The starting design, a 91-residue minibinder, sat with its first strand paired along a strand of the target and its first helix laid over the adjoining surface. The target was the tRNA threonylcarbamoyladenosine biosynthesis protein TsaE from an unclassified Chloroflexota bacterium. All structures and binding outcomes here were predicted by computation, and none came from an assay.

Target sequence: MSTTLDRLERAVPSRDADATRRLGSALASKARAGDVIALYGELGAGKTQLAKGFAKGLGVQQTVNSPSFVLMAEYPGRLPLFHLDLYRLADASEALAGGLLDERQAEGVTVIEWADRLAGALPAARLDVTLEGTGDDPREIRIQARDDSYVRFLEAAS

Starting design: SLRIHMAIFNRVREAAYELFPPGEKIATDLEHDPDEDSAVVSVIKDDGTAILIHVKDGEVTMDVKNRELIPEEAIDELLQTAIDTQDELLQ

Folding the sequences together gives this model.
Amino acid sequence: MSTTLDRLERAVPSRDADATRRLGSALASKARAGDVIALYGELGAGKTQLAKGFAKGLGVQQTVNSPSFVLMAEYPGRLPLFHLDLYRLADASEALAGGLLDERQAEGVTVIEWADRLAGALPAARLDVTLEGTGDDPREIRIQARDDSYVRFLEAAS
Amino acid sequence: SLRIHMAIFNRVREAAYELFPPGEKIATDLEHDPDEDSAVVSVIKDDGTAILIHVKDGEVTMDVKNRELIPEEAIDELLQTAIDTQDELLQ
């Protein structure tokens, strides 16, 4: 079997929004201060649903809203949750110069929607979560540890 | 500009942590509209209290939900923080 891929990567089916949120909560159970979770997928793929589940898994009691204009948010939970939604980001260089990714994030866990907008500026040590699927179809969610310290997240994905 | 809006967000967030009792759970966010070059900085408490600072066209205004639950001096300080930050950076 693909043991090397299984060590650093997992594919998880998700039938609906509830399943996606439950996966998010399961991932949050493994979160530690300084963790970075990068979310990829087309509009409507479920990135925000996963982020909502993650927030719930951290004990965040505030509603994590649809992020159409929200660039940055911080929520109190078991760890501070830093939620970035880069969908409308016009200038990545200006945002980075303004402190989009800074030392404050070492105190909590950062979840980044539309992470591809940062390309090579993303921390090398991170978890990549890619959501694929269209319309009402089930999603396939690919979870990739980009550093050995993130392999613990794959244990929650089942 | 995004730089100014992020600075306002950061300073308002820091001020809010200083102004509310230790251990009080607050959430903060920055909405930024690059097409209109406008922003909303929000401070949100679990009890439904919300302070929304709107920044557009060099103007700073504030909406407060459940205002009776927030000390007026905290409201004034958050508004003044946003105004001072914008004035400093527009110079």
């Amino acid at each position: 079997m693909s043991t090397t891929l299984d060590r650093l990567e997992r594919a998880v089916p998700s039938r609906d929004a509830d399943a996606t949120r439950r996966l998010g909560s399961a991932l949050a159970s493994k979160a530690r201060a300084g963790d970075v979770i990068a979310l990829y997928g087309e509009l409507g793929a479920g990135k925000t649903q996963l982020a909502k589940g993650f927030a719930k898994g951290l004990g965040v009691q505030q509603t994590v809203n649809s992020p159409s204009f929200v660039l940055m948010a911080e929520y109190p939970g078991r760890l501070p949750l830093f939620h970035l939604d880069l969908y409308r980001l016009a200038d990545a260089s200006e945002a980075l110069a303004g402190g989009l990714l800074d030392e404050r994030q070492a105190e909590g866990v950062t979840v980044i929607e539309w992470a591809d907008r940062l390309a090579g500026a993303l921390p090398a040590a991170r978890l990549d979560v890619t959501l694929e699927g269209t319309g009402d179809d089930p999603r396939e969610i690919r979870i990739q540890a980009r550093d050995d310290s993130y392999v613990r997240f794959l244990e929650a994905a089942s | 500009s995004l730089r100014i809006h992020m600075a306002i967000f950061n300073r308002v967030r820091e001020a809010a942590y200083e102004l509310f009792p230790p251990g009080e759970k607050i959430a903060t966010d920055l909405e930024h509209d690059p097409d209109e070059d406008s922003a909303v900085v929000s401070v949100i408490k679990d009890d439904g209290t919300a302070i929304l600072i709107h920044v557009k066209d060099g103007e700073v205004t504030m909406d407060v939900k459940n205002r009776e639950l927030i000390p007026e001096e905290a409201i004034d300080e958050l508004l003044q923080t946003a105004i001072d930050t914008q004035d400093e950076l527009l110079q």

The binder's Thr28, Leu30 and His32 made backbone hydrogen bonds along the target from Phe69 to Glu74. On the binder's helix, Leu2 and Arg3 met the target's Glu94, while Met6 lay among its Met72, Ala95, Gly98 and Leu100. Farther along, the binder's Arg13 and Tyr17 both engaged the target's Glu74. Each mutant was made from, and compared with, the template, meaning the best design up to that point.

The L30F+E31I change was predicted to be neutral for binding. The binder's Phe30 kept the backbone hydrogen bonds to the target's Leu71 and Met72 and added packing against Leu71, while Ile31 rested on the target's Phe69 and Val70 as the glutamate had. On the binder's helix, Met6 also reached Leu71, and the backbone hydrogen bonds to the target's Glu94 gave way to a salt bridge from Arg3. The starting design remained the template.

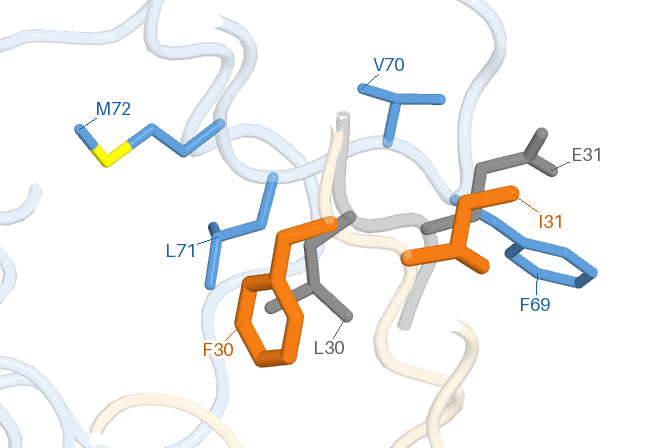
L30F+E31I beside the target's Phe69, Val70, Leu71 and Met72, with old side chains in gray, new ones in orange and target residues in blue. Dashes in these pictures mark polar contacts in a single prediction; the text counts only contacts that most of the models share.

Mutant L30K behaved in the model as a severely compromised binder. Leu30 had sat in the middle of the paired strand, bonded to the target's Leu71 and Met72, and with lysine there the binder could not be placed reliably. Since phenylalanine had been tolerated, the likely trouble was a charge at a position suited to a nonpolar side chain.

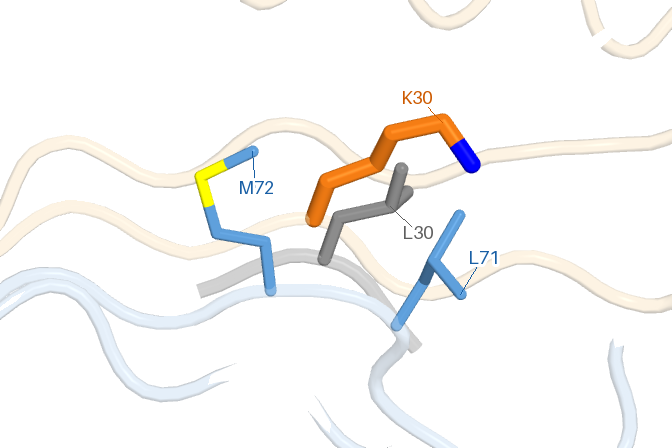
L30K with the target's Leu71 and Met72.

The predicted affinity of M6K+E31Y fell far below that of the template. No dependable arrangement of the complex emerged, so there were no new contacts to inspect. A lysine would plausibly be costly to bury in the nonpolar patch that the binder's Met6 had filled, but Tyr31 arrived with it, and the blame could not be divided.

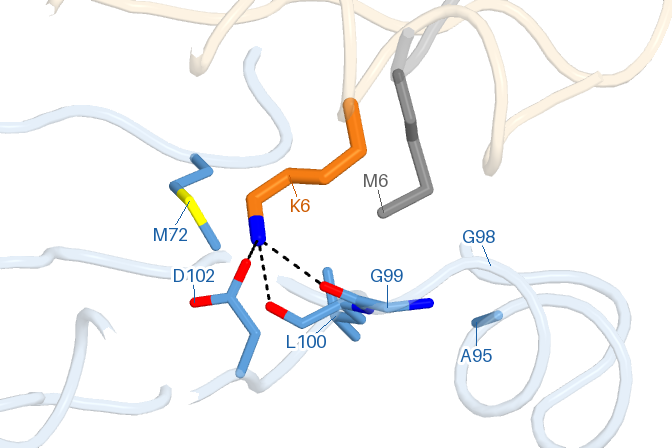
M6K among the target's Met72, Ala95, Gly98, Gly99, Leu100 and Asp102.

For E31D, the model returned essentially unaltered binding. The binder's Glu31 had leaned on the target's Phe69 and Val70, whereas aspartate, one methylene shorter, only grazed them. That packing apparently contributed little.

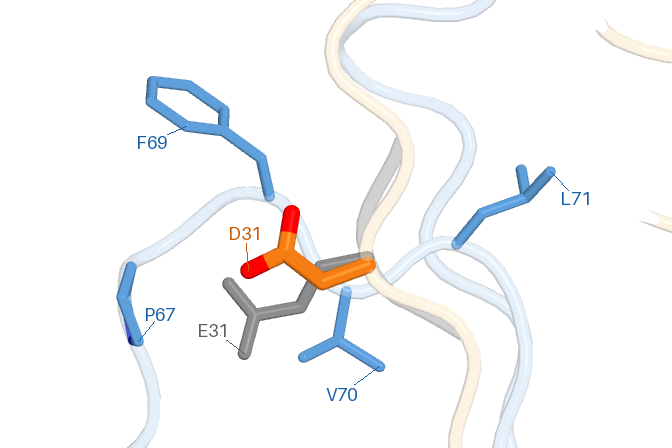
E31D near the target's Pro67, Phe69, Val70 and Leu71.

The T28F change was predicted to help binding greatly, and this mutant became the template. The binder's Thr28 had held the target's Glu74 through a hydrogen bond between backbones. Phenylalanine preserved that bond and also packed against the residue. A glutamate has a nonpolar stretch beneath its charged tip, so the ring may have offered it a surface to lie on while sheltering the strand pairing from water.

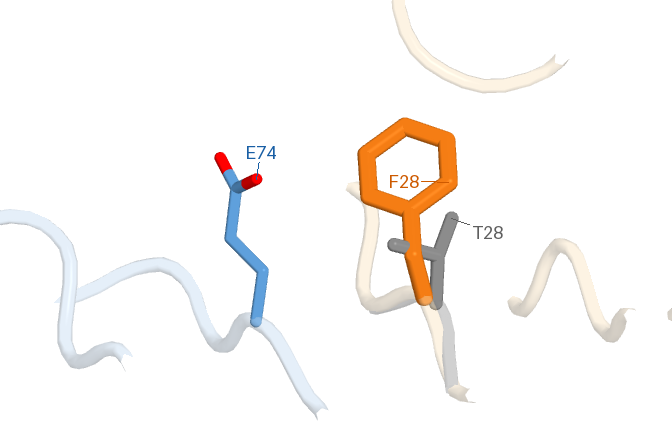
T28F beside the target's Glu74.

Mutant H32V was computed to bind about as well as the new template. Valine retained the histidine's backbone bond to the target's Phe69 and added a contact with its Leu71. Elsewhere, contacts came and went: the binder's Leu2 reached the target's Leu89, for instance, while its Met6 lost the target's Ala95. Position 32 seemed to work mainly through its backbone, and histidine stayed.

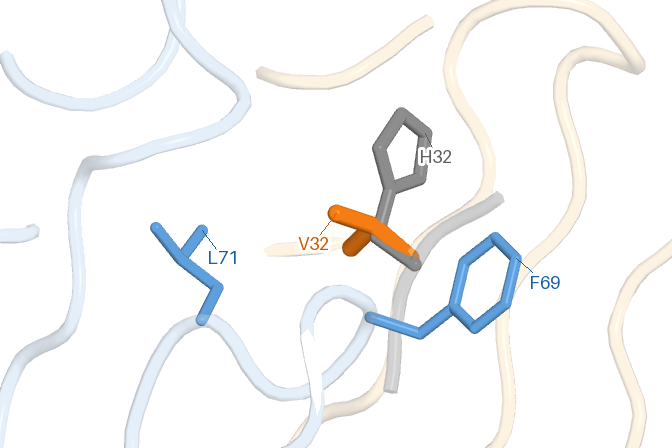
H32V with the target's Phe69 and Leu71.

The affinity predicted for D33V roughly equalled the template's. Aspartate and valine both rested against the target's Phe69, so offering that ring a more hydrophobic neighbour brought no evident advantage.

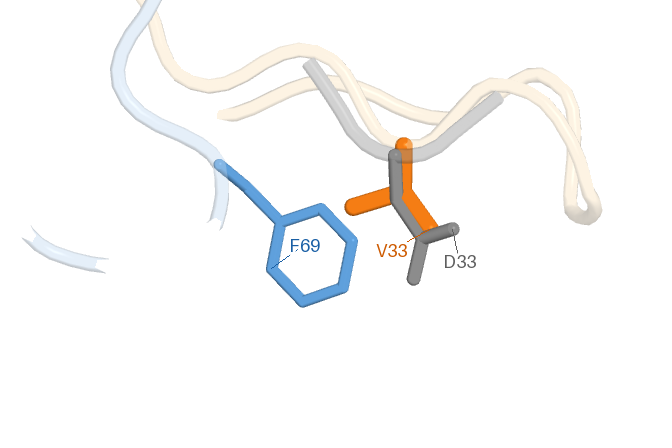
D33V next to the target's Phe69.

For A27L, the model indicated impaired binding. The binder's Ala27 had touched both Gln62 and Tyr75 of the target. Leucine kept only Tyr75, and a new contact between the binder's Asp29 and the target's Val70 did not make up the difference. A methyl group probably fitted this spot better than a bulky, branched side chain, and the alanine was retained.

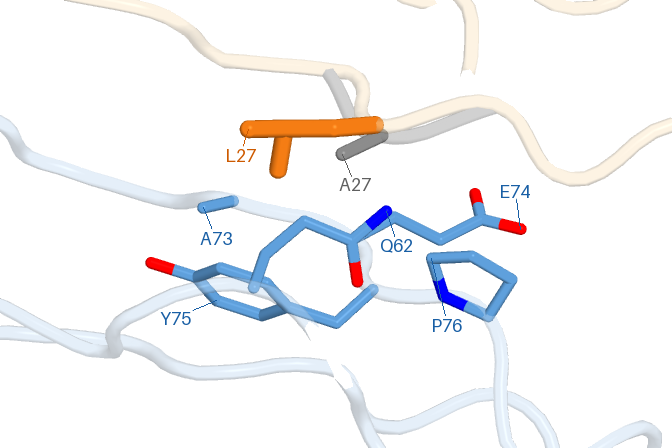
A27L among the target's Gln62, Ala73, Glu74, Tyr75 and Pro76.

The M6I change helped predicted binding and joined T28F in the template. Isoleucine touched the same target residues as the methionine it replaced: Leu71, Met72, Ala95, Gly98, Gly99 and Leu100. A turn away, the binder's Arg3 now settled against the target's Glu94, Ala97 and Gly98, although its Ala27 lost touch with the target's Tyr75. The shorter, less flexible isoleucine may have filled the patch while letting the helix seat more snugly.

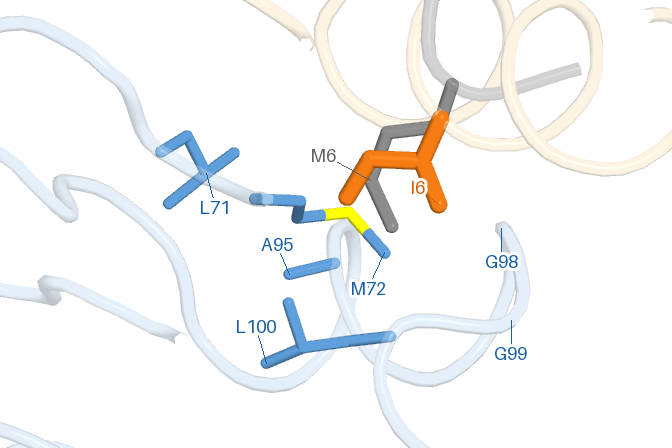
M6I amid the target's Leu71, Met72, Ala95, Gly98, Gly99 and Leu100.

Mutant R3Y behaved as the template's equivalent in the prediction. Tyrosine covered the target's Glu94, Ala97 and Gly98, as arginine had, and added a backbone hydrogen bond to Glu94. Meanwhile, the binder's Arg13 lost a salt bridge that it made to the target's Asp102 in the template. An aromatic ring apparently served this surface about as well as arginine's long arm.

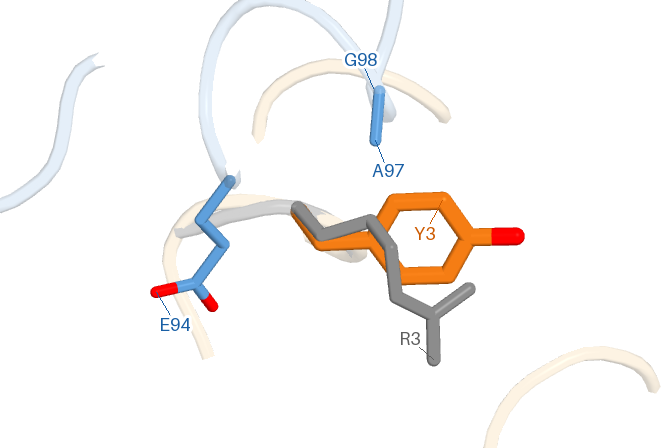
R3Y against the target's Glu94, Ala97 and Gly98.

With K25P, the computed affinity stayed level with the template's. Proline, in the binder loop leading into the paired strand, took over the lysine's contact with the target's Pro76, which suggested that the charge was dispensable. The binder's Asn10 gained a hydrogen bond to the target's Arg104, and its Arg13 traded the salt bridge with the target's Asp102 for packing against Glu74.

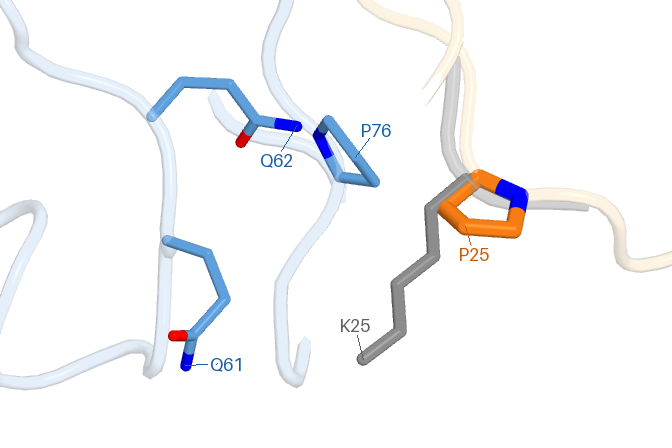
K25P near the target's Gln61, Gln62 and Pro76.

The model's answer for R3G+E31A was practically unchanged binding. Glycine gave up the arginine's packing against the target's Glu94, Ala97 and Gly98 and made just a backbone hydrogen bond to Glu94. The binder's Ala31 still touched the target's Phe69 and Val70, and its Pro34 now met Phe69 too. Neither long side chain seemed essential, which also argued against crediting the gain from M6I simply to the packing of Arg3.

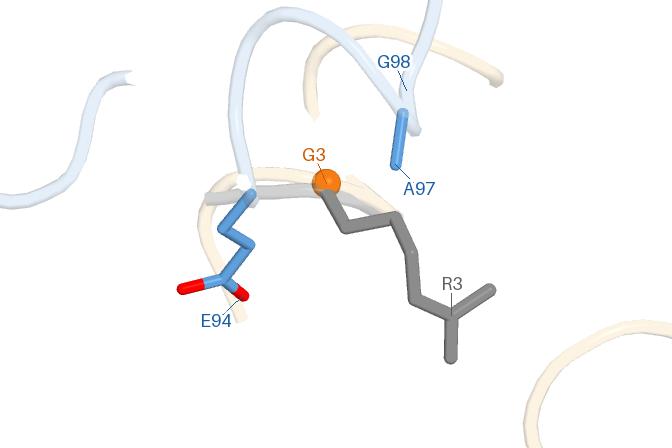
R3G with the target's Glu94, Ala97 and Gly98.

The R3Y+D46P change came out neutral for predicted binding. The binder's Tyr3 lay on the target's Glu94 and Gly98, with a backbone bond to Glu94 but no contact with Ala97, and the bridge from its Arg13 to the target's Asp102 again disappeared. Proline removed the hydrogen bond between the binder's Asp46 and the target's Gln62 and made no lasting contact of its own. That bond was probably worth little, as is common where water can substitute.

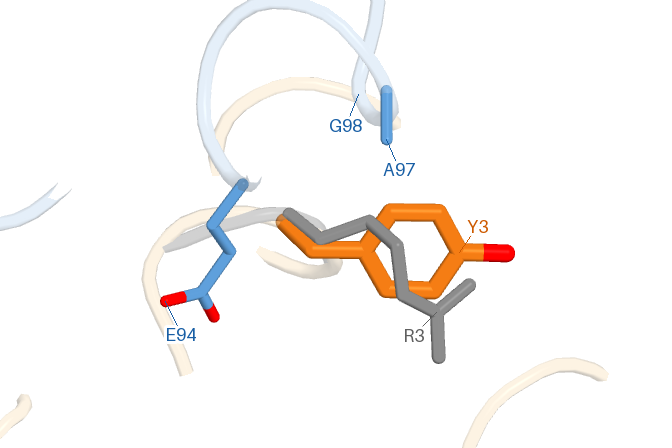
R3Y beside the target's Glu94, Ala97 and Gly98.

Mutant E14D+Y17H behaved in the model as an improved binder, and both mutations entered the template. The binder's Tyr17 had hydrogen-bonded to the target's Glu74 and packed against it and Arg104. Histidine hydrogen-bonded to both while packing only against Arg104, a role that suits a ring able to donate at one nitrogen and accept at the other. The binder's Glu14 had made no consistent contact, and Asp14 lay near the target's Asp102, a pairing of like charges that would not itself explain a gain.

Contacts along the binder's helix changed as well. A backbone bond from Ala7 to the target's Gly98 replaced the hydrogen bond from Asn10, while Asn10 and Arg13 gained packing against the target's Asp102 and Glu74, respectively. The histidine bridge was a tempting explanation, but neither mutation was tried alone, so the credit belonged to the pair.

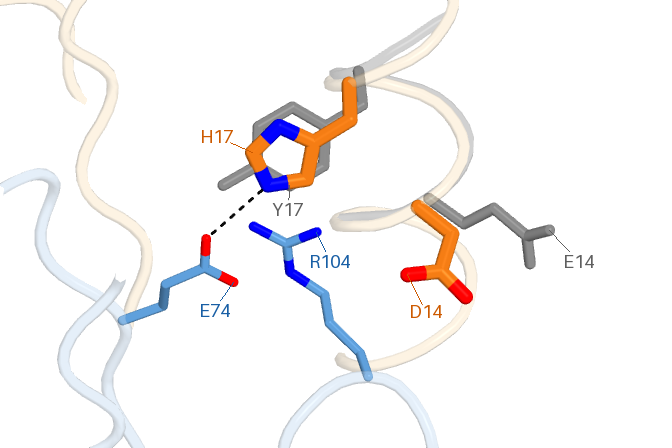
E14D+Y17H with the target's Glu74 and Arg104.

The affinity expected from L2M+E31Q was on a par with the template's. At the binder's position 2, methionine kept the contact with the target's Ala95 and exchanged Glu94 for Leu89. The binder's Gln31 lay against the target's Phe69 and Val70 just as glutamate had, another sign that this position did not need a charge.

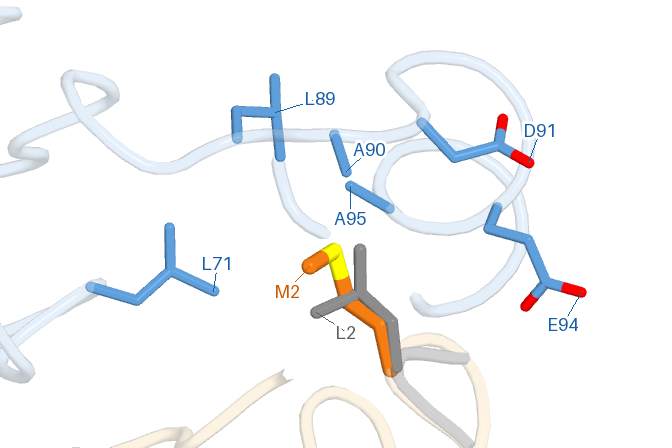
L2M near the target's Leu71, Leu89, Glu94 and Ala95.

For P34Q, the calculation gave much the same binding as before. The binder's Pro34 had rested against the target's Arg88, whereas glutamine merely brushed its Ala90. The binder's Asp35 also lost a salt bridge to Arg88, while its Asp29 gained a contact with the target's Val70. The loop's hold on Arg88 thus appeared expendable, and the template stood.

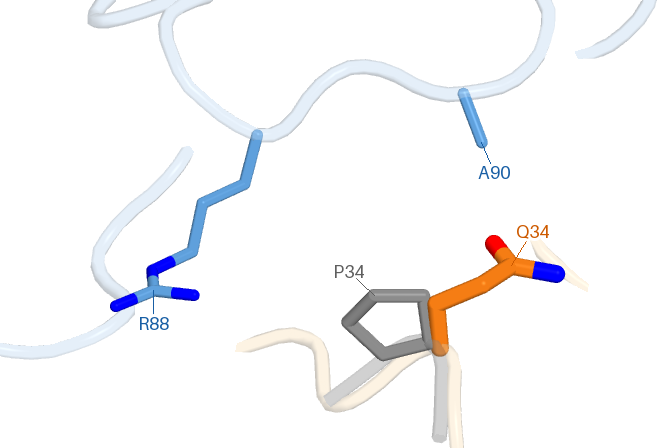
P34Q with the target's Arg88 and Ala90.

The best design overall was M6I+E14D+Y17H+T28F. It was predicted to bind far better than the starting design, and its interface was modelled with confidence.

Final design: SLRIHIAIFNRVRDAAHELFPPGEKIAFDLEHDPDEDSAVVSVIKDDGTAILIHVKDGEVTMDVKNRELIPEEAIDELLQTAIDTQDELLQ

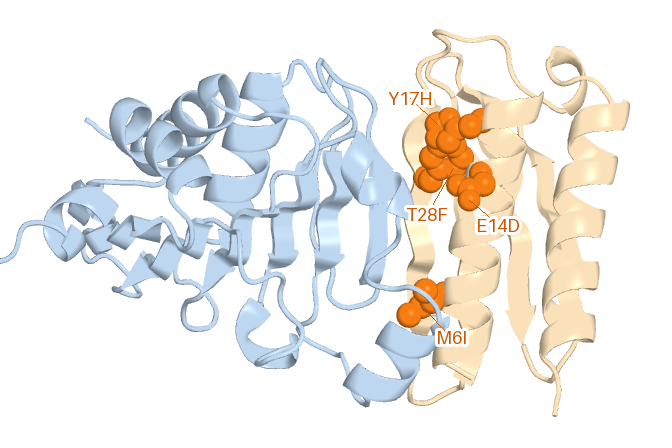
The whole final complex, with the target in pale blue, the binder in pale orange and the side chains that differ from the start as orange spheres.

Taken together, the predictions favored a binder that paired its backbone at positions 28, 30 and 32 with the target's Phe69 to Glu74 stretch. On that binder strand they preferred phenylalanine to threonine at 28, against the target's Glu74, and accepted either leucine or phenylalanine at 30. On the binder's helix they preferred isoleucine to methionine at 6, in the nonpolar patch around the target's Met72, Ala95 and Leu100. They also favored Asp14 together with His17, with the histidine linking the target's Glu74 and Arg104.

Binder positions 2, 3, 25, 31, 33, 34 and 46, and the side chain at 32, accepted substitutions without clear predicted gain or loss. The changes to avoid, according to the predictions, were lysine at 30, a bulky leucine in place of the small alanine at 27, and lysine at 6 combined with tyrosine at 31.